# Designing a nanobody against UPF0102 protein BHW58_06005

The target is UPF0102 protein BHW58_06005 from Alphaproteobacteria.

Target sequence: MKADAKGHWAEFLARLLFRLKGYRIVAVNYVTGRGTNAGEVDFVACRQNVIVFVEVKQRSSLEKAAYAVKSRQQRRIWRAAEAFLQKHPQYAAFDVRFDAVTVCLPFKIRHLPDAFRF

Starting nanobody, numbered sequentially along the chain: EVQLVESGGGLVQPGGSLRLSCAASGFTVSSALMAWFRQAPGKEREFVAESTPAGNTYYGASVVGRFTMSRDDSKNTVYLQMNSLRAEDTAVYYCAAIVLVRPGFYGLYWGQGTLVTVSS

This is the structural model for those sequences.
């Protein structure tokens, strides 16, 4: 649940970073399914023939980001990608990437491409 | 080039068993994230099971304890053994794969689905 003002700000900064890198945001706060087996991702962005599923982490320091990406959130982002791409066949042939963005407020930000490897 | 072909669907009585197969080509199942999803009429596609390259399996809450996913690397095939079937398990079952297609990039692939009907 990222409904508080700090969570909204962190997600806004992450989306801004992606737009500055030339991405178009195609979905925000995508959730499918229920419970611990649900798919979930903070936003989906695309550029050319690449579609990226992005999880935003708000942490007290950037060092904690690596620890957090080994969690069950990996499975949730993979399930979100499965569901999203099934529902949006225009992206079916795109190369897929799974990224994290860590934010330490107010403005420290790190983009971690390919953060959810098997 | 990548293909997933499901088989084994059919009509079965409540309490019965059925084994689904998903034969893969164009990649090695042991190096991919393999999954089963299902879609009942009028419902969203629902996660059923997954197998990671490390060999871990995970199940949806509605099927845990009744379904078992397995992998046969020599046949490049994954299976879904479905036991104690119920009417609510009636759905089209889909095989899915997330495959590393180049460093840092993945492809997502679906099979065509196989219908499972649980009915007296």
């Amino acid at each position: 649940m990222k409904a508080d003002a700090k969570g909204h700000w962190a997600e806004f900064l992450a989306r801004l970073l992606f737009r500055l890198k030339g991405y178009r945001i195609v979905a925000v706060n995508y959730v499918t399914g229920r419970g611990t087996n649900a798919g979930e991702v903070d936003f989906v962005a695309c550029r050319q023939n690449v579609i990226v599923f992005v999880e935003v982490k708000q942490r007290s320091s950037l060092e904690k980001a690596a620890y957090a990406v080994k969690s069950r959130q990996q499975r949730r982002i993979w399930r979100a990608a499965e569901a999203f791409l099934q529902k949006h066949p225009q992206y079916a042939a795109f190369d897929v990437r799974f990224d994290a963005v860590t934010v330490c407020l107010p403005f420290k930000i790190r983009h971690l491409p390919d953060a959810f490897r098997f | 080039e990548v293909q997933l072909v499901e088989s084994g669907g059919g009509l079965v009585q409540p309490g019965g068993s059925l084994r689904l197969s998903c034969a893969a080509s164009g990649f090695t199942v042991s190096s991919a994230l393999m999954a089963w999803f299902r879609q009942a009429p009028g419902k969203e596609r629902e996660f059923v099971a997954e197998s990671t390259p490390a060999g871990n399996t995970y199940y949806g809450a509605s099927v845990v304890g009744r379904f078992t996913m397995s992998r046969d690397d020599s046949k490049n095939t994954v299976y879904l053994q479905m036991n104690s079937l119920r009417a609510e398990d009636t759905a089209v079952y889909y095989c899915a794969a997330i495959v590393l297609v180049r460093p840092g990039f993945y492809g997502l692939y679906w099979g065509q689905g196989t219908l499972v009907t649980v009915s007296s």

Every structure and binding outcome here was computed, and none was measured experimentally.

## Candidate 1: F105Q

Under F105Q, predicted affinity for the target fell sharply. In the starting design, which served as the template, Phe105 of CDR3 lay against the target's strand residues Val50, Asp95 and Arg97. With glutamine there, the nanobody could not be placed reliably. A flexible, polar amide probably covered this surface less well than a flat ring.

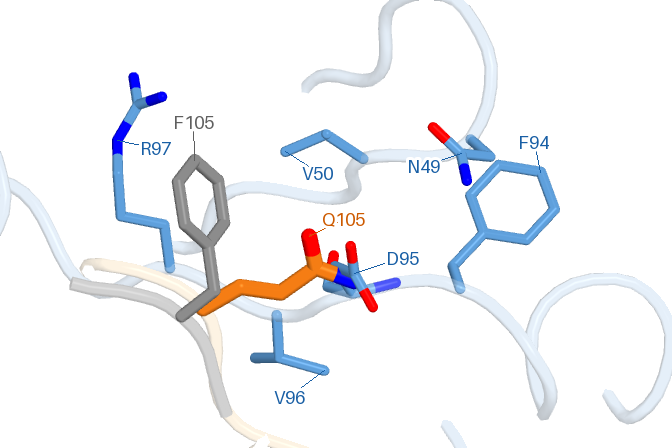
F105Q overlaid on the template's pose, with the old side chain gray, the new one orange and target residues, including Val50, Asp95 and Arg97, blue. These views use one predicted model apiece and draw its polar contacts as dashes; the text goes by what most predictions agree on, which may be fewer bonds.

## Candidate 2: L33I+F105I

With L33I+F105I, modelled binding came out far weaker than for the template. Leu33 in CDR1 had touched the target's Trp78 and Phe118. Both replacements were hydrophobic, yet no dependable binding mode emerged. Isoleucine branches close to the backbone and may have fitted poorly at either site, but the two effects could not be separated.

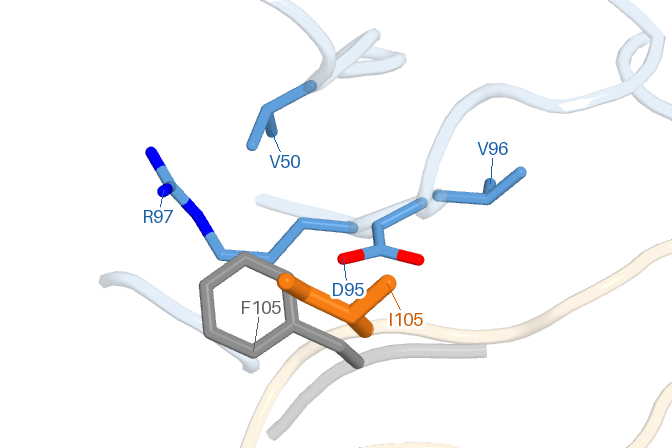
F105I overlaid on the template's pose, beside target Val50, Asp95 and Arg97.

## Candidate 3: L108Y

According to the prediction, the L108Y variant bound much worse than the template. Leu108 in CDR3 had rested on Glu82 and Leu85 of a target helix, whereas the tyrosine variant's placement was uncertain. One possibility is that the hydroxyl was difficult to accommodate in a partly hydrophobic site.

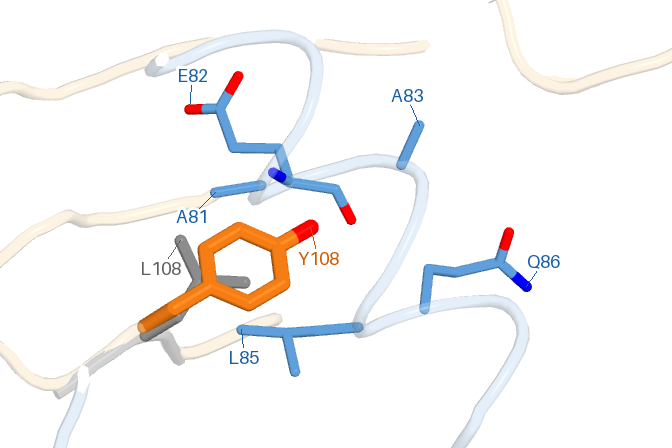
L108Y overlaid on the template's pose, near target Ala81, Glu82 and Leu85.

## Candidate 4: Y106R

The Y106R form was predicted to grip the target far less tightly. Tyr106 in CDR3 had made a backbone-to-backbone hydrogen bond with the target's Val96, nestled against Val96, Phe98 and Phe118, and hydrogen-bonded to Asp114. Arginine gave no trustworthy complex. Although it could in principle pair with an aspartate, its charge probably suited the hydrophobic neighbours poorly.

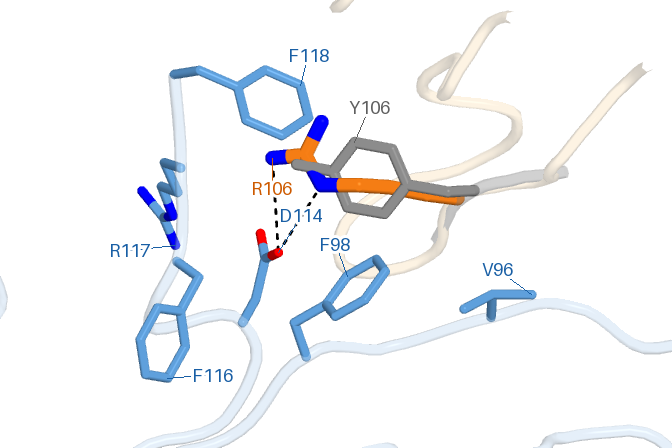
Y106R with target Val96, Phe98, Asp114 and Phe118.

## Candidate 5: P53N+Y58D

Following P53N+Y58D, the modelled complex showed severely impaired binding. In CDR2, Pro53 had met the target's Phe118, and Tyr58 had lain along its Arg75. Both rings gave way to small polar groups, and the binding orientation became unclear. Either substitution could have been responsible.

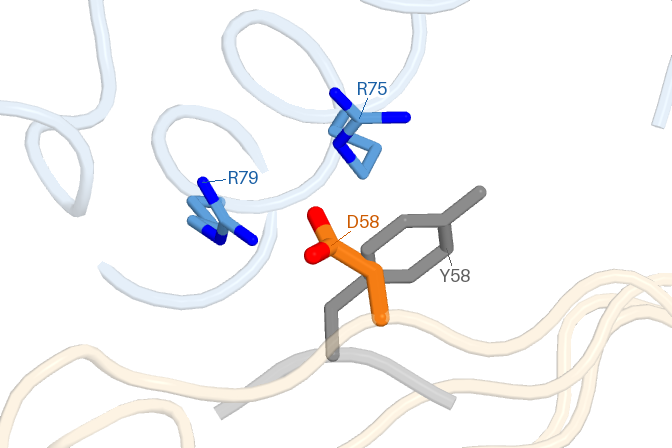
Y58D with target Arg75 and Arg79.

## Candidate 6: L33D+Y106H

Under L33D+Y106H, computed affinity dropped steeply. The nanobody's Leu33 and Tyr106 had both touched the target's Phe118, and without them no convincing arrangement was found. Aspartate brought charge to an aromatic patch, while histidine offered a smaller, more polar ring than tyrosine. Both were plausible liabilities.

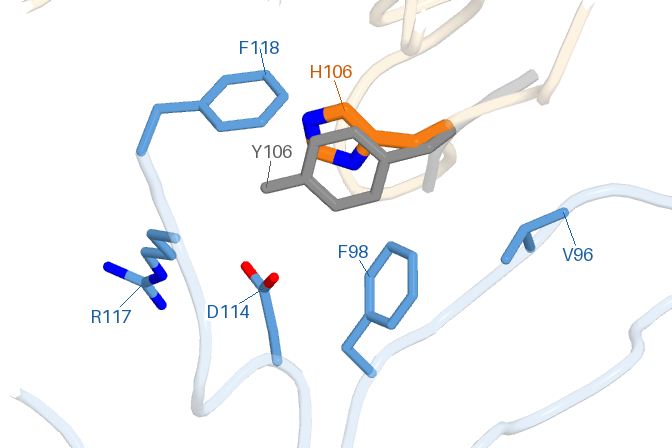
Y106H overlaid on the template's pose, near target Val96, Phe98 and Phe118.

## Candidate 7: Y58D

With Y58D alone, predicted binding came out much weaker than for the template, and the nanobody again lacked a well-defined position. This mutation was therefore enough to cause a loss like that of candidate 5. An acid near the target's Arg75 might look attractive, but aspartate is short and probably could not replace the broad contact between tyrosine and arginine.

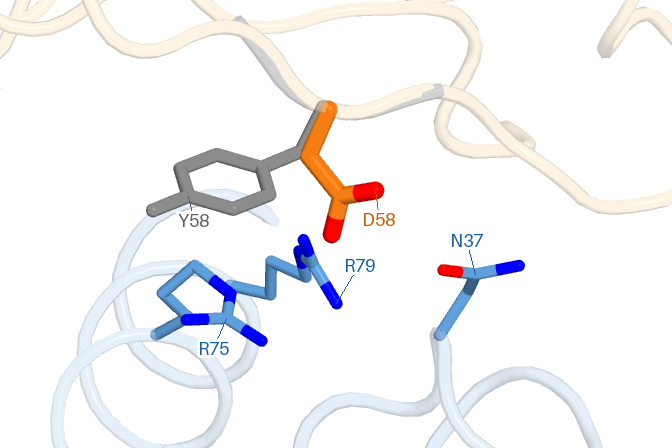
Y58D overlaid on the template's pose, near target Arg75 and Arg79.

## Candidate 8: F105L+L108F

According to the prediction, the F105L+L108F variant bound about as well as the template. It sat differently on the target, however. The nanobody's Leu105 only grazed target Lys108, Ile109 and Arg110. Its Phe108 leaned on target Trp9, Leu13 and Phe107, forming a backbone hydrogen bond with the last. The tie thus said little about either mutation at the original site, and the template was retained.

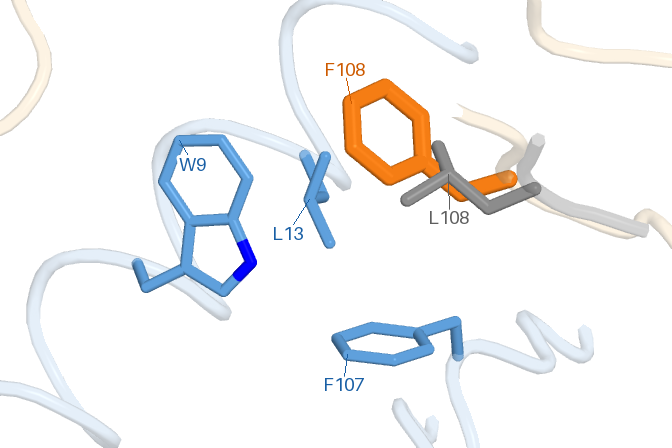
L108F with target Trp9, Leu13 and Phe107, the old binder overlaid on the new pose.

## Candidate 9: F105V

The F105V form was expected to grip the target less tightly, a clear loss though milder than the earlier ones. Its placement was also unreliable. Valine kept the hydrophobic character of the nanobody's Phe105 but probably lacked the reach to span target Val50, Asp95 and Arg97.

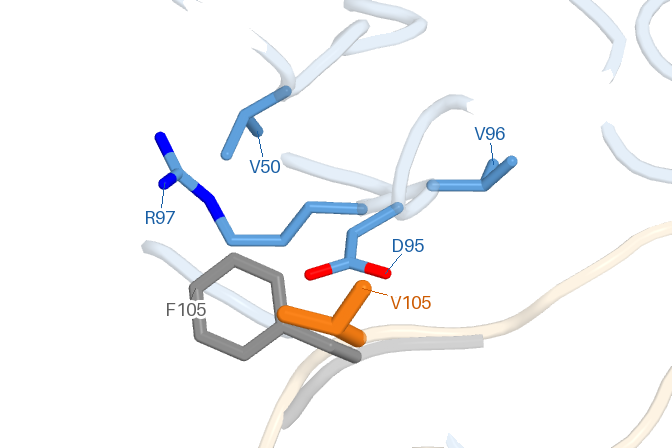
F105V overlaid on the template's pose, beside target Val50, Asp95 and Arg97.

## Candidate 10: L33T+F105L

Following L33T+F105L, predicted binding was badly impaired, with no settled geometry. Threonine offered less hydrophobic surface than leucine to the target's Trp78 and Phe118, while the nanobody's position 105 again lost its ring. The damage could not be assigned to either change alone.

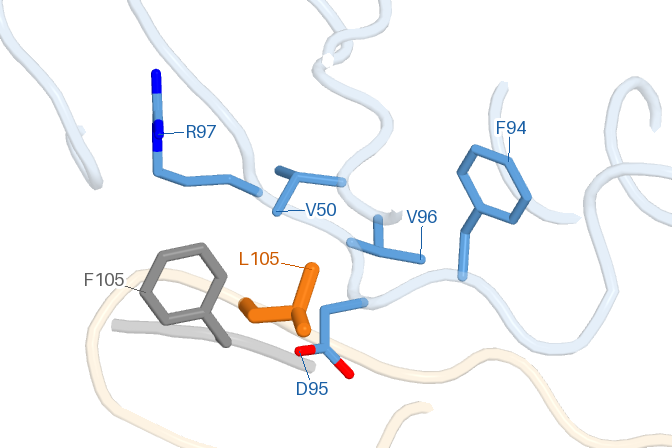
F105L overlaid on the template's pose, near target Val50, Asp95 and Arg97.

## Candidate 11: L108N

Under L108N, modelled affinity went down markedly, and the complex was poorly defined. Asparagine is close to leucine in size but polar. Together with the tyrosine result, this suggested that the site beside the target's Glu82 and Leu85 preferred a wholly nonpolar side chain.

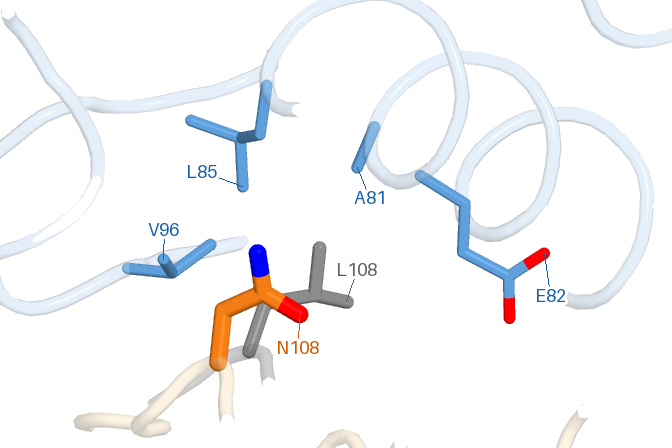
L108N with target Ala81, Glu82, Leu85 and Val96.

## Candidate 12: P53W

With P53W, computed binding came out far weaker than for the template. Tryptophan might have been expected to stack on the target's Phe118, which proline had touched, but no credible docking resulted. The large ring may have crowded the site, or CDR2 may have needed proline to hold its shape.

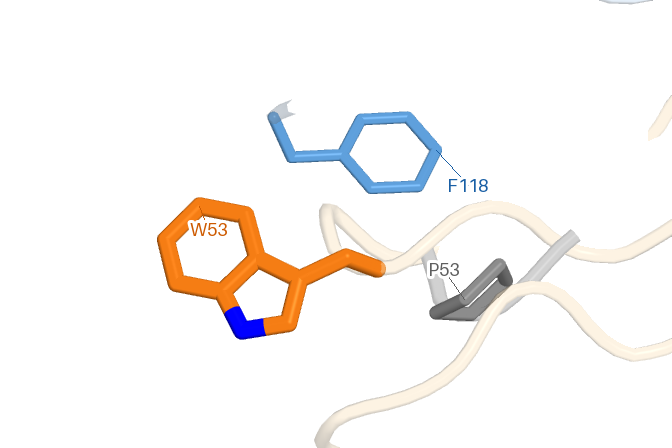
P53W beside target Phe118.

## Candidate 13: A35V

According to the prediction, the A35V variant bound much worse than the template. Ala35 in CDR1 had only brushed the target's Glu82, so that contact hardly explained why the valine variant could not be positioned with confidence. There may simply have been no room for a branched side chain.

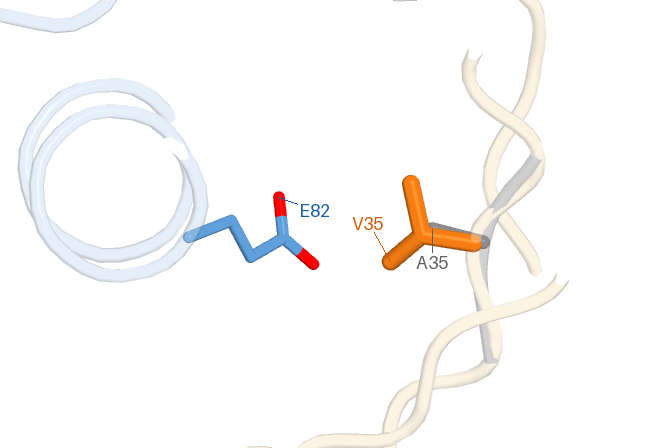
A35V overlaid on the template's pose, near target Glu82.

## Candidate 14: I98L

The I98L form was predicted to grip the target far more tightly, and it became the new template. Ile98 in CDR3 had contacted the target's Trp78, Glu82, Phe98 and Phe118. Leucine kept the aromatic partners and let go of Glu82.

Elsewhere, the nanobody's Phe37 and Glu50 reached target Trp78, the latter through a hydrogen bond. Its Tyr106 gained a hydrogen bond to the backbone of target Phe118, while losing the one to Asp114 and its packing against Val96. Its Trp110 left target Glu82. Moving the side chain's branch one carbon outward probably let the nanobody settle more comfortably against the aromatic patch.

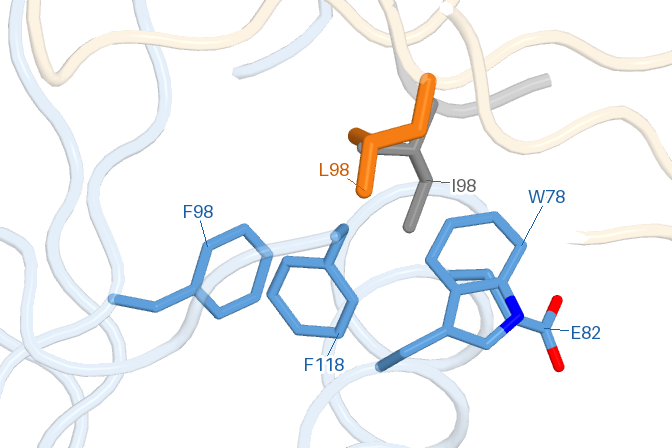
I98L with target Trp78, Glu82, Phe98 and Phe118.

## Candidate 15: G107R+L108F

Following G107R+L108F, the modelled complex showed improved binding, and both mutations joined I98L in the template. Gly107 in CDR3 had made no lasting contact. Arginine formed a salt bridge with the target's Asp95, lay against Ala93 and hydrogen-bonded to its backbone. The nanobody's Phe108 kept leucine's contacts with target Glu82 and Leu85, and exchanged Trp78 for Ala81 and Phe98.

In the framework, Arg45 gained a salt bridge to target Glu82, and Trp110 gained packing and a hydrogen bond there. The new contacts that Phe37, Glu50 and Tyr106 had made in candidate 14 were lost. Charge pairing and broader nonpolar coverage were both plausible benefits, but neither mutation was tested alone.

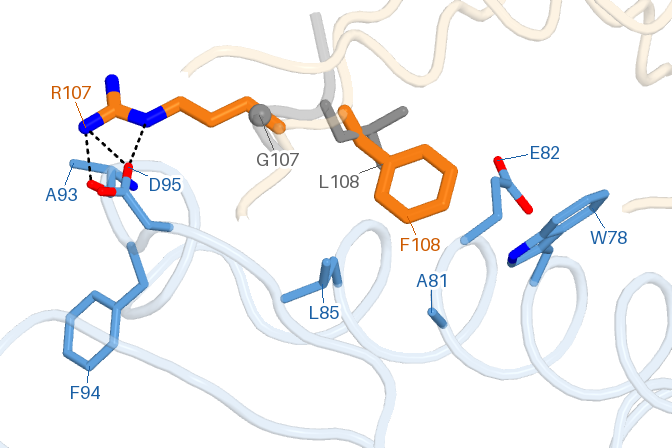
G107R+L108F with target Ala81, Glu82, Leu85, Ala93 and Asp95.

## Candidate 16: L98P+F105L

Under L98P+F105L, predicted affinity fell far below that of the updated template, and the binding mode became uncertain. The nanobody lost both the leucine facing target Trp78, Phe98 and Phe118 and the ring over target Val50, Asp95 and Arg97. Proline may also have distorted the base of CDR3, although its share of the loss was unknown.

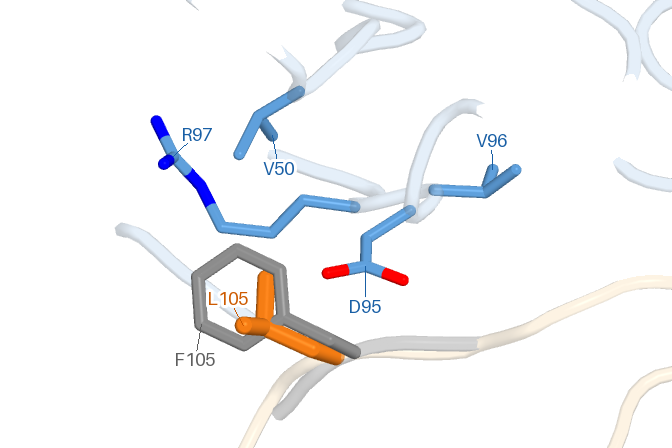
F105L with target Val50, Asp95, Val96 and Arg97.

## Candidate 17: F105N

With F105N, modelled binding came out much weaker than for the template. Asparagine touched and hydrogen-bonded to the target's Asp95 but no longer reached Val50 or Arg97. The nanobody's Phe108 also lost target Phe98, and its Trp110 lost contact with target Leu85 and the hydrogen bond to Glu82. The new polar bond apparently could not compensate for the ring's coverage.

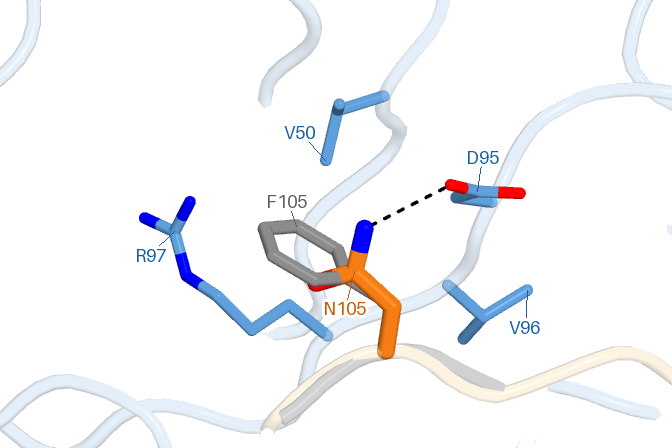
F105N with target Val50, Asp95, Val96 and Arg97.

## Candidate 18: T52N

According to the prediction, the T52N variant bound better than the template, and it was carried forward. Neither threonine nor asparagine at this CDR2 position touched the target consistently. However, the nanobody's Ala35, Phe37 and Phe47 came into contact with target Trp78, while its Leu98 left that residue. The effect was presumably indirect, perhaps through the shape of CDR2, but the contacts did not reveal a cause.

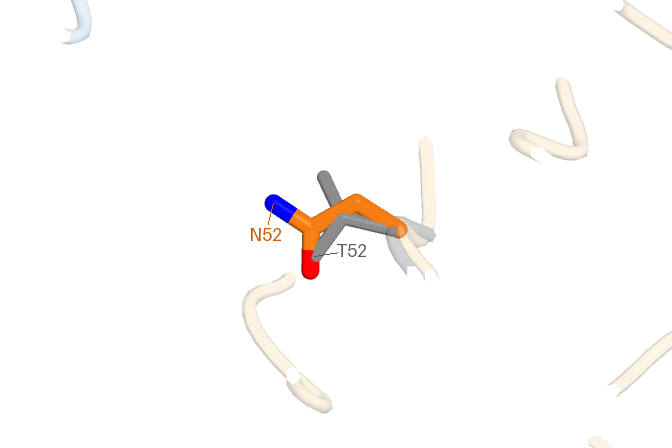
T52N, with no target residue close enough to be drawn.

## Candidate 19: E50Q+R102G

The E50Q+R102G form was predicted to grip the target far less tightly. Glu50 in CDR2 had formed a salt bridge with target Arg79, touched Arg75 and Trp78, and hydrogen-bonded to Trp78. Glutamine kept only the Arg75 contact. In CDR3, glycine removed Arg102's salt bridge to target Asp95.

The nanobody's Arg45 also lost target Glu82 and Gln86, and its Phe108 lost target Phe98, while the backbone of its Ala61 gained a hydrogen bond to target Thr36. The missing charge pairs probably mattered, though their separate contributions were unresolved.

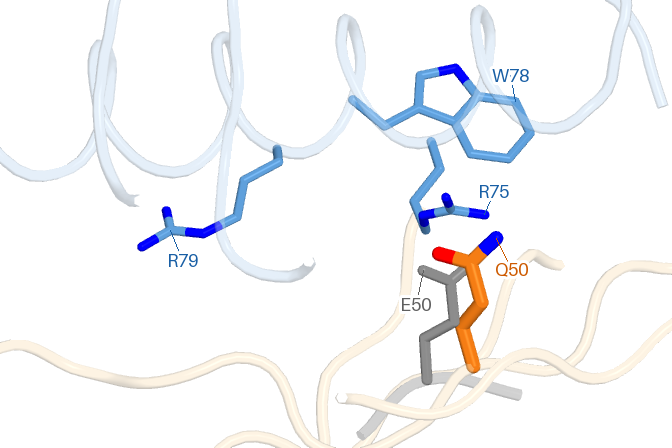
E50Q with target Arg75, Trp78 and Arg79.

## The final design

The best design was candidate 18, carrying T52N+I98L+G107R+L108F. It was predicted to bind far better than the starting nanobody, with a confidently modelled interface.

Final sequence: EVQLVESGGGLVQPGGSLRLSCAASGFTVSSALMAWFRQAPGKEREFVAESNPAGNTYYGASVVGRFTMSRDDSKNTVYLQMNSLRAEDTAVYYCAALVLVRPGFYRFYWGQGTLVTVSS

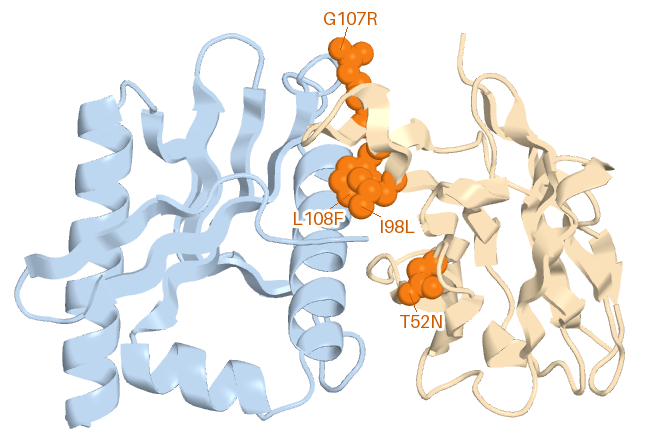
The final complex, with the target pale blue, the binder pale orange and the side chains that differ from the start as orange spheres.

## What this target wants from a binder

The predictions favored hydrophobic coverage of the target's Trp78, Phe98 and Phe118. The nanobody supplied this through Leu33, Ala35, Phe37, Phe47, Pro53, Leu98 and Tyr106, with leucine much preferred to isoleucine at 98. Its Phe108 extended the coverage to target Ala81 and Leu85. Along the target's strands, the models favored a broad ring at nanobody position 105, over Val50, Asp95 and Arg97, and retained the backbone pairing of Tyr106 with target Val96.

Around this core, the best model matched charges. The nanobody's Glu50 paired with target Arg79, its Arg45 with target Glu82, and its Arg102 and Arg107 with target Asp95, although none of these pairs was tested in isolation. Its Trp110 hydrogen-bonded to target Glu82, and its Tyr58 lay along target Arg75. Asparagine was favored at nanobody position 52 despite making no steady contact.

On the nanobody, the predictions argued against smaller or polar replacements for Phe105, arginine at 106, aspartate at 58, tyrosine or asparagine at 108, and extra bulk at 35 or 53. They favored keeping the existing rings and charge pairs while refining the fit around them.